# A Minibinder on a CopG Family Regulator from Thermoprotei

The target is a CopG family transcriptional regulator from Thermoprotei, shown here as a sequence that may be one domain of the protein. Its partner is a minibinder of 93 residues.

Target sequence: MPVISISIPGTLLEKVDKYIAEHGYTSRSEFVREALREYIAFQSPELAFSNGRVYGVLIALTDHGSAPAVDEKVIETIHFYQPLVRSFYHQLLEEGWRLNIAVVEAPWSKVVEILKSLRRSRGVEKAWFVPIGPG

Starting binder sequence: SPGEVIPMPVRHLDRNGNLLPTDELYLRVEVDEEDAEEAIEFALERAREWLRRKGLDPDEFKFRPRLIRSPDGEALYVSIRMEITPEEAEKVQ

Here is the predicted structure of the unmutated complex.
């Protein structure tokens, strides 16, 4: 079994150790292996959705305050993949943050393309997809 | 396909989750004309026809068109942004 070393901020490590103690993990290594396994399955559901289509919610957190054009760019990026988008909501948050929410039905490969494009866009702080269905 | 109008209504919510009084509608029209002025004119005509089929008067809207290359670089389209009321949004769904 290969061994790697990683650097983790102290405040994050404290949270990890607390979670380990509260949830019955036997070690940091056990927790990290499980967390990586779950993250890969969540972010690459093509392993769980072999027929290639997913239904779910695509979410983008944007910093409108520092990048006012970002929201239109996000909307246009997601819109390019129509008819894959079922509905779109733009939620105002505090301090110029915005939450962009799209219900999509699409091949997983297209969801990956959308996420990559959003993550490269200036002002997109985070983008992710929450699958609905098997996986 | 060039000339097809693809709508995406966008609902705007305030910080408390209440609908704002104005939604937006984005129309996407694929074009094969690289001259921006001609491509926009073509897309606006398609958008006006589309709105009429939905029972809406195109003259009541302010269109904000932009010629855009697709993220993969393989297509051109015109994105047409406009403000709509929530009632109008119901008609286009």
């Amino acid at each position: 079994m290969p061994v790697i070393s990683i650097s983790i901020p102290g405040t994050l490590l404290e949270k990890v150790d607390k979670y380990i103690a509260e949830h019955g993990y036997t070690s940091r290594s056990e927790f990290v292996r499980e967390a990586l396994r779950e993250y890969i399955a969540f972010q690459s559901p093509e392993l769980a959705f072999s027929n290639g289509r997913v239904y779910g919610v695509l979410i983008a957190l944007t910093d409108h305050g520092s990048a006012p054009a970002v929201d239109e760019k996000v909307i246009e990026t997601i819109h390019f993949y129509q008819p894959l988008v079922r509905s779109f909501y733009h939620q105002l948050l505090e301090e110029g943050w915005r939450l962009n929410i799209a219900v999509v039905e699409a091949p997983w490969s297209k969801v990956v393309e959308i996420l990559k494009s959003l993550r490269r866009s200036r002002g997109v702080e985070k983008a992710w997809f929450v699958p609905i269905g098997p996986g | 396909s060039p000339g097809e109008v693809i709508p995406m209504p966008v609902r705007h919510l305030d910080r408390n989750g209440n609908l704002l009084p104005t939604d937006e509608l984005y129309l996407r029209v694929e074009v094969d004309e690289e001259d921006a002025e001609e491509a926009i004119e073509f897309a606006l005509e398609r958008a006006r026809e589309w709105l009429r089929r939905k029972g809406l008067d195109p003259d009541e809207f302010k269109f904000r068109p932009r010629l855009i290359r697709s993220p993969d670089g393989e297509a051109l389209y015109v994105s047409i942004r406009m403000e709509i009321t929530p009632e109008e949004a119901e008609k286009v769904q």

## The site

The target offers a helix, a short turn and a strand. The helix contributes E72, I75, E76, H79 and F80; Q82 and V85 lie in the turn; the strand runs from F88 to E94. Strand 1 of the binder pairs with that target strand: binder R11 and L13 exchange backbone hydrogen bonds with target F88, H90 and L92. Binder M8 and V10 pack on target I75 and F88. Strands 2, 3 and 4 of the binder face the target helix, where R66 and R81 form salt bridges with its acids and R28 reaches H79 and F80. In the loop after strand 1, binder R15 pairs with target E94.

All structures and binding effects described here are computed predictions; none has been measured in a laboratory.

## Strand 1 and the acidic helix

The first mutant carries P7->N, near the start of binder strand 1. It is predicted to be strongly deleterious, and the working design stays as it is. P7 makes only slight contact with target H79 and Q82, and with N7 the model no longer settles on a reliable placement of the binder. So small a contact does not explain so large a loss.

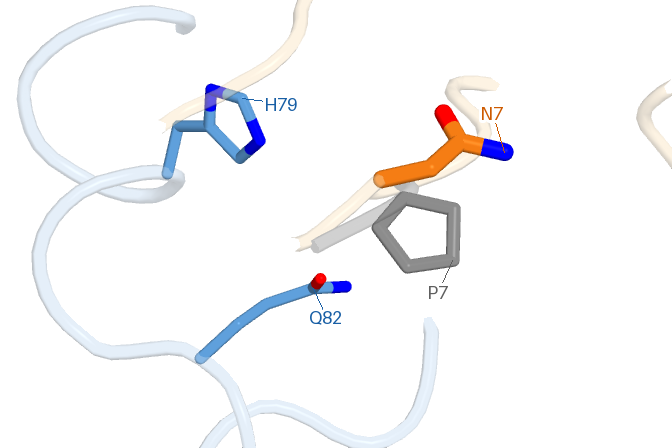
P7->N on the binder, with the old side chain in gray, the new one in orange and target residues H79 and Q82 in blue. Only one of the repeated predictions is pictured each time, with dashes for its possible hydrogen bonds; only those that persist from model to model count as bonds in the text.

The next mutation, R81->E, is in binder strand 4. The mutant is far less likely to bind, by the model, and is not carried forward. R81 forms a salt bridge with target E72. The mutation puts an acid opposite an acid, so repulsion probably replaces attraction; the predicted pose is no longer dependable.

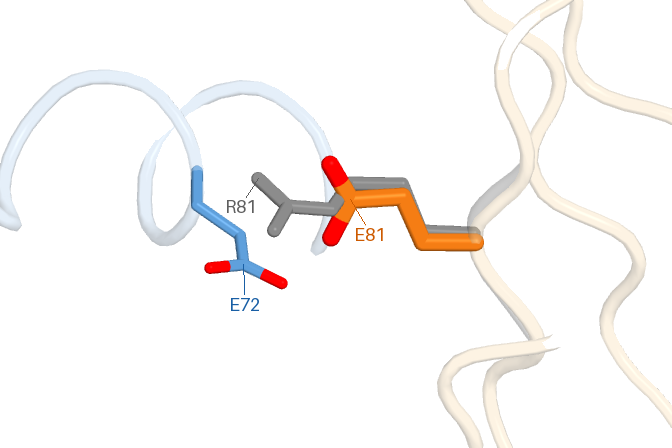
R81->E laid onto the earlier design's pose, with target residue E72.

I68->F enlarges a hydrophobic side chain in binder strand 3. The change is predicted to be neutral, and the working design keeps I68. The isoleucine packs on target E76, whereas F68 only grazes it, and R15 elsewhere loses its packing on target E94 as well. These modest losses leave the prediction about where it was, which suggests that I68's contact carries little weight.

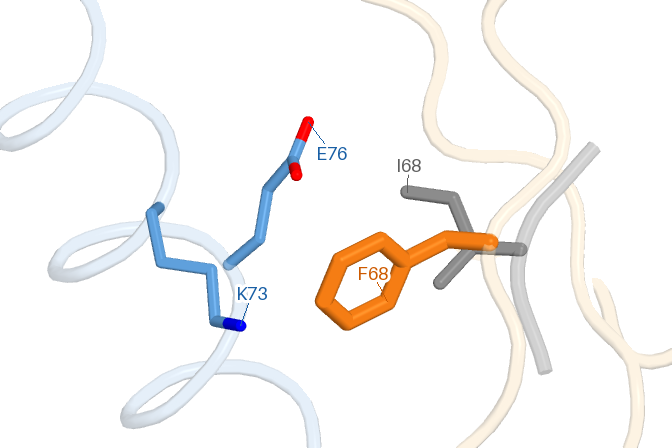
I68->F beside target residues K73 and E76.

Four mutations come together in the next mutant: M8->K in strand 1, I68->L in strand 3, D72->M in the following loop and Y77->D in strand 4. Predicted binding is much weaker, and the working design is unchanged. In it, M8 packs on target I75, H79, V85 and F88, while Y77 packs on target F80. Placing charge at these two largely hydrophobic contacts is a likely source of trouble, but the set cannot show which mutation matters most, and the model gives no trustworthy pose to inspect.

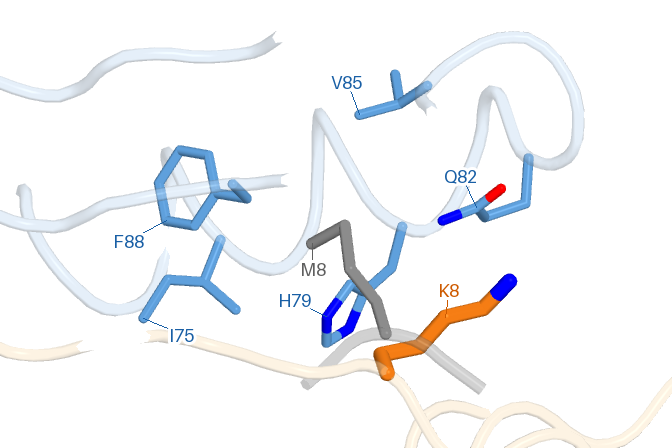
M8->K beside target residues I75, H79, Q82, V85 and F88.

## Strand 1 beside strand 2

P9->I replaces a proline in the middle of binder strand 1. The modelled interface improves greatly, and I9 enters the working design. Its direct contacts do not say why: both side chains barely reach target F88. Elsewhere, R66 gains packing on target E72, while Y26 loses its own there and R15 loses packing on E94. One plausible reason is that isoleucine suits a strand better than proline, whose backbone has no hydrogen to donate.

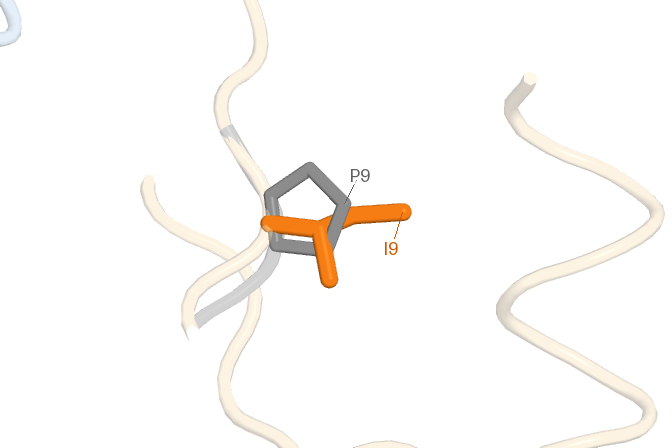
P9->I on the binder, where no target residue is close enough to be drawn.

The mutation R28->E reverses a charge in binder strand 2. It is predicted to be highly deleterious, so R28 remains. The arginine side chain hydrogen-bonds to the backbone of target H79 and packs on H79 and F80. E28 keeps only the packing on H79. R15 regains packing on target E94, but that does not make up for the change. The lost hydrogen bond and the lost contact with F80 are the likely cost.

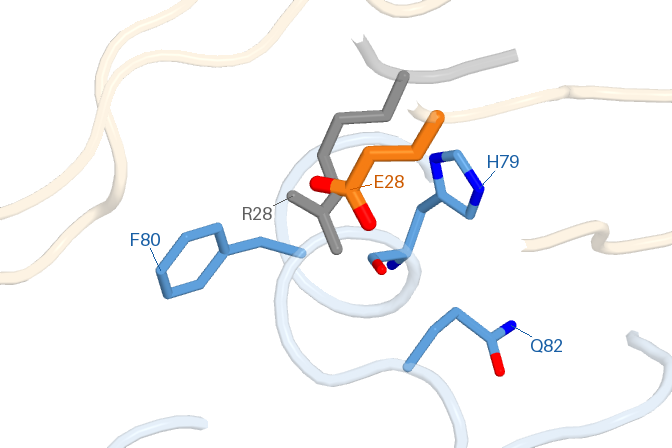
R28->E beside target residues H79, F80 and Q82.

I68->V returns to strand 3 of the binder, this time with a smaller side chain. By the model, the mutant is about as likely to bind as the working design, which keeps I68. V68 touches target E76 only lightly, where I68 packs on it. As with phenylalanine, a weaker contact here changes little in the prediction.

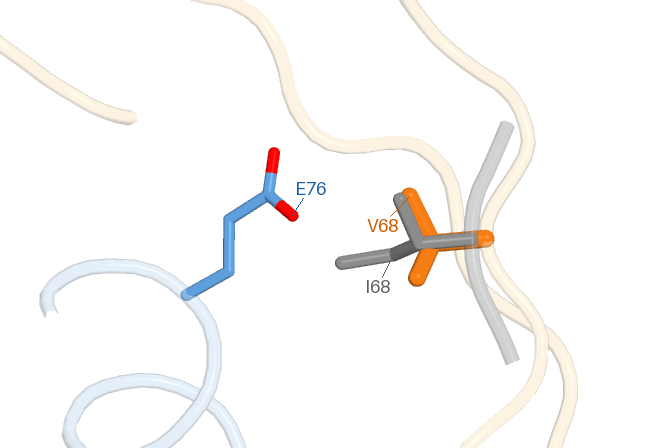
I68->V beside target residue E76.

## The two contact loops

D72->F places an aromatic ring in the binder loop between strands 3 and 4. The modelled interface deteriorates, and D72 is retained. The aspartate makes slight contact with target F80; F72 instead packs on target Y81 and E113. The mutant therefore gains visible contact yet is predicted to bind less well, and the contacts do not explain why.

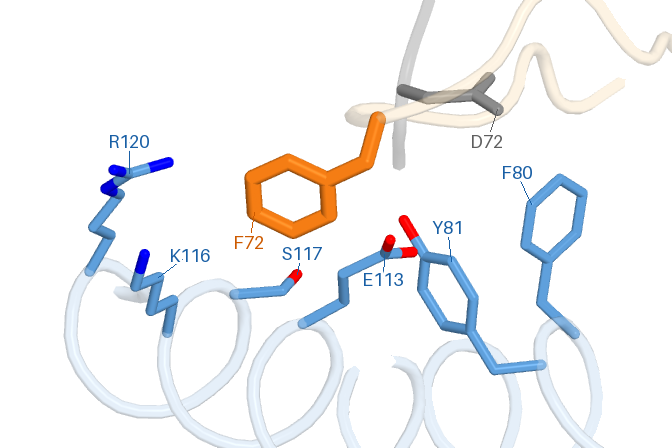
D72->F beside target residues F80, Y81, E113, K116, S117 and R120.

R15->D reverses the charge in the loop after binder strand 1. Predicted binding is weaker, and the working design keeps its arginine. R15 packs on target L92 and L93 and forms a salt bridge with E94. D15 has only light contact with Q91, L92 and L93. Losing the salt bridge, and bringing a negative charge near a target glutamate, probably accounts for the decline.

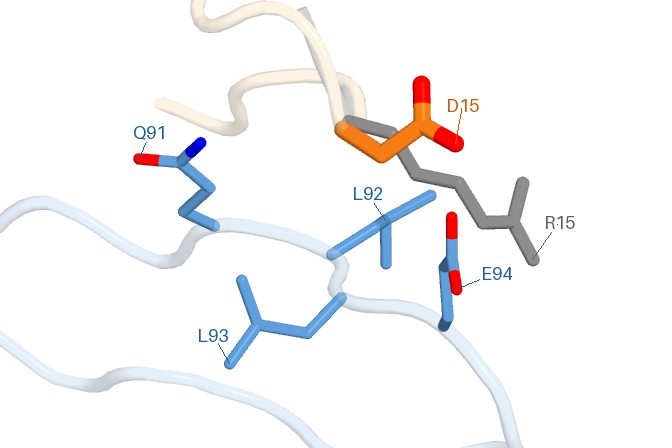
R15->D beside target residues Q91, L92, L93 and E94.

## Along strand 2

D23->L exchanges an acid for a hydrophobic residue at the start of binder strand 2. The mutation is predicted to be beneficial, and L23 joins I9 in the working design. Neither side chain has a steady contact with the target. The gains appear in strand 1, where the backbone of P7 now hydrogen-bonds to target Q82 and M8 packs on V85. How a change at position 23 leads to them is not evident from the contacts.

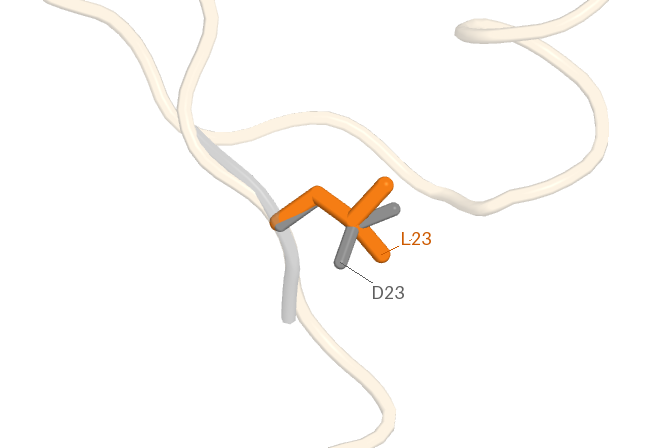
D23->L on the binder, where no target residue is close enough to be drawn.

R28->T tests a short, uncharged side chain at the arginine's place in strand 2. The mutant is far less likely to bind, by the model, and R28 stays. T28 retains a hydrogen bond to target H79 but loses the packing on H79 and F80. P7's hydrogen bond and M8's packing, both to target Q82, disappear too. Together with the glutamate mutant, this suggests that the arginine's length matters as well as its charge.

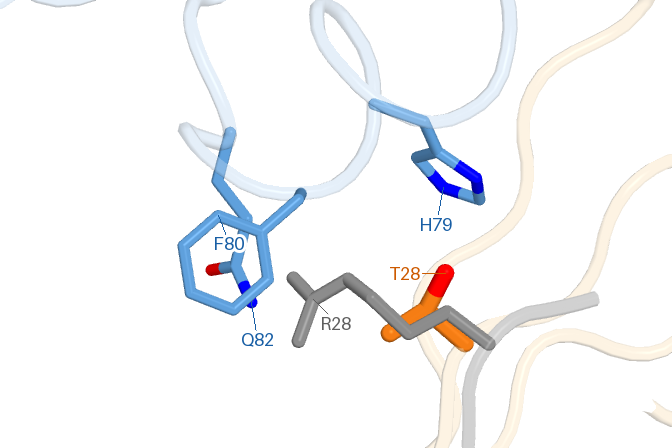
R28->T beside target residues H79, F80 and Q82.

## The paired strands and their surroundings

Another mutant combines I6->V and L13->I in binder strand 1 with E24->S and E30->R in strand 2. The modelled interface improves, and all four mutations enter the working design. V6 and I13 reproduce the contacts of the residues they replace: V6 with target H79 and Q82, I13 with Y89, Q91 and the backbone of H90 and L92. Positions 24 and 30 have no steady target contact. The visible gain is at Y26, which now hydrogen-bonds to target E72 and packs on it. Credit cannot be divided among the four.

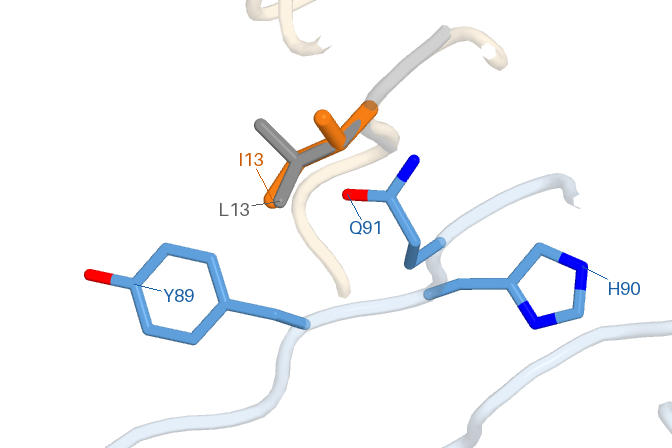
L13->I beside target residues Y89, H90 and Q91.

The following mutant joins V6->R, I9->L and I13->V, all in binder strand 1, with K54->R in helix 1. It is predicted to be deleterious, and the working design remains unchanged. R6 adds a hydrogen bond to target Q82, and L19 gains packing on Y89. L9 and V13 keep the contacts of their predecessors, and position 54 stays clear of the target. The contacts look equal or better, so they do not explain the decline, and no single mutation can be blamed.

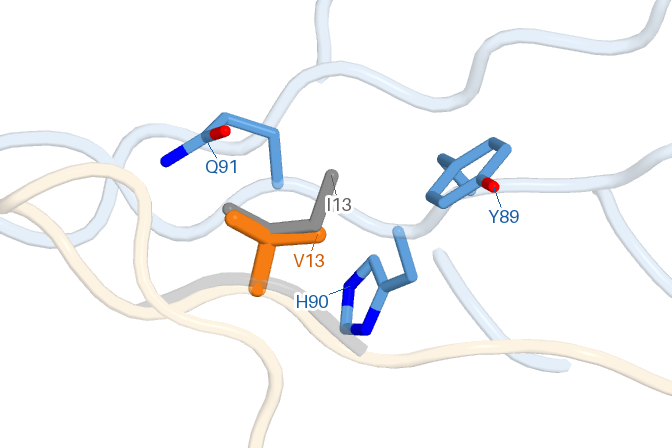
I13->V beside target residues Y89, H90 and Q91.

R69->K, near the end of binder strand 3, keeps the positive charge. Its effect is predicted to be neutral, and R69 is kept. The arginine only brushes target F80, and the lysine has no steady contact. With so little at stake on either side, a flat result is unsurprising.

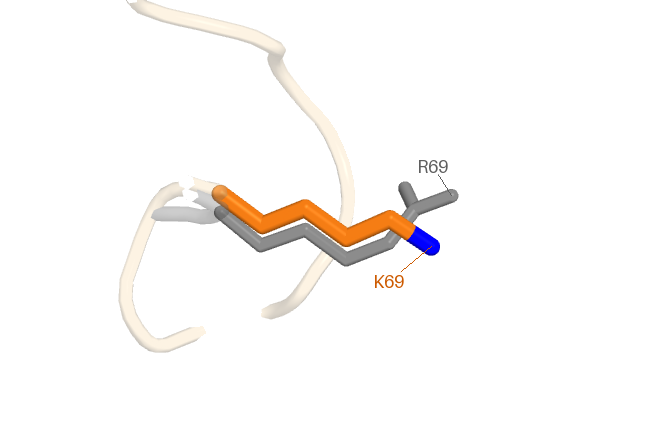
R69->K on the binder, where no target residue is close enough to be drawn.

I9->T and I13->T in binder strand 1 are next combined with R15->V in the adjoining loop and Y77->R in strand 4. Predicted binding is much weaker, and none of the four is adopted. T13 keeps the backbone pairing and gains a hydrogen bond to target Q91, but loses the packing on Y89 and Q91. V15 packs on L92 and L93, R77 still packs on F80, and T9 barely meets F88, as before. The lost hydrophobic packing at position 13 may contribute, though the combination does not isolate it.

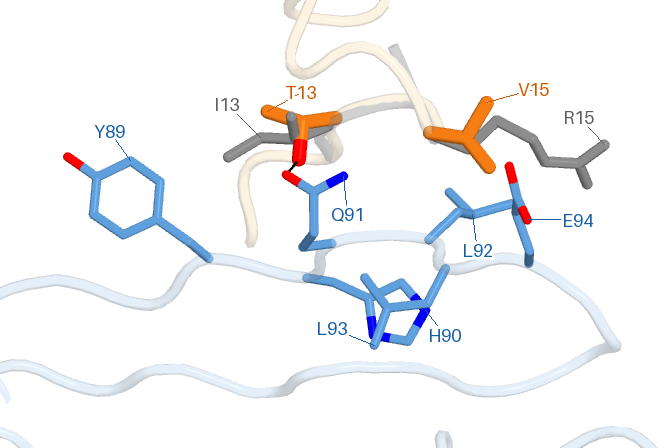
I13->T and R15->V beside target residues Y89, H90, Q91, L92, L93 and E94.

R11->T shortens a charged side chain in the middle of binder strand 1. The modelled interface deteriorates, and R11 is retained. T11 preserves both the backbone pairing with target F88 and H90 and the packing on Y89. The differences lie nearby: Y26 exchanges its contacts with target E72 for packing on H79, and M8 loses I75. Two new hydrogen bonds, from I13 to Q91 and from S24 to H79, do not offset this in the prediction. Why the shorter residue should cause these shifts is unclear.

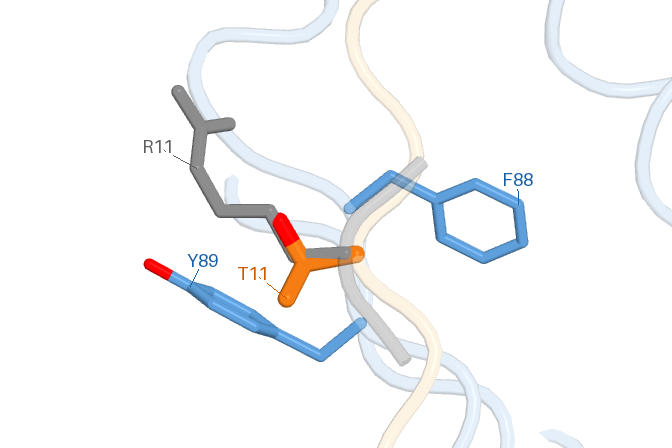
R11->T beside target residues F88 and Y89.

## The best design

The best design is the working design as it now stands, with I6->V, P9->I, L13->I, D23->L, E24->S and E30->R relative to the start. It is predicted to bind far better than the starting design, through a confidently modelled interface.

Final binder sequence: SPGEVVPMIVRHIDRNGNLLPTLSLYLRVRVDEEDAEEAIEFALERAREWLRRKGLDPDEFKFRPRLIRSPDGEALYVSIRMEITPEEAEKVQ

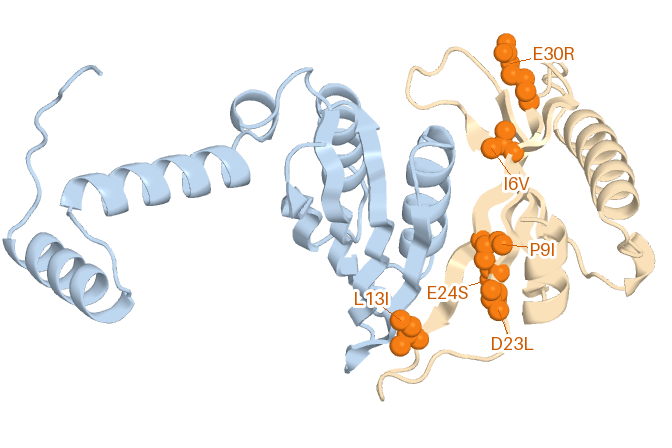
The whole final complex, with the target in pale blue, the binder in pale orange and the side chains that differ from the start as orange spheres.

## What this target wants from a binder

The predictions favor a strand that pairs with target residues F88 to L92, flanked by basic side chains facing the acidic helix. Position 28 gives the clearest lesson: it wants arginine, since both an acid and a short polar residue are predicted to cost a great deal. Position 81 also favors a basic residue opposite target E72, and an acid there should be avoided. At position 15 arginine is preferred to aspartate, even though the final model shows it packing on L93 without the salt bridge to E94.

Within strand 1, isoleucine is clearly favored over proline at position 9, asparagine is to be avoided at 7, and arginine is preferred to threonine at 11. Position 13 appears to suit a hydrophobic residue, and M8 and Y77 appear best left uncharged, but those hints come from combined mutations. Position 68 tolerates isoleucine, valine or phenylalanine, and 69 accepts either arginine or lysine.

Finally, added contact is not a reliable guide. F72 gains packing and is still predicted to be worse, while I9 and L23 help without any substantial contact of their own.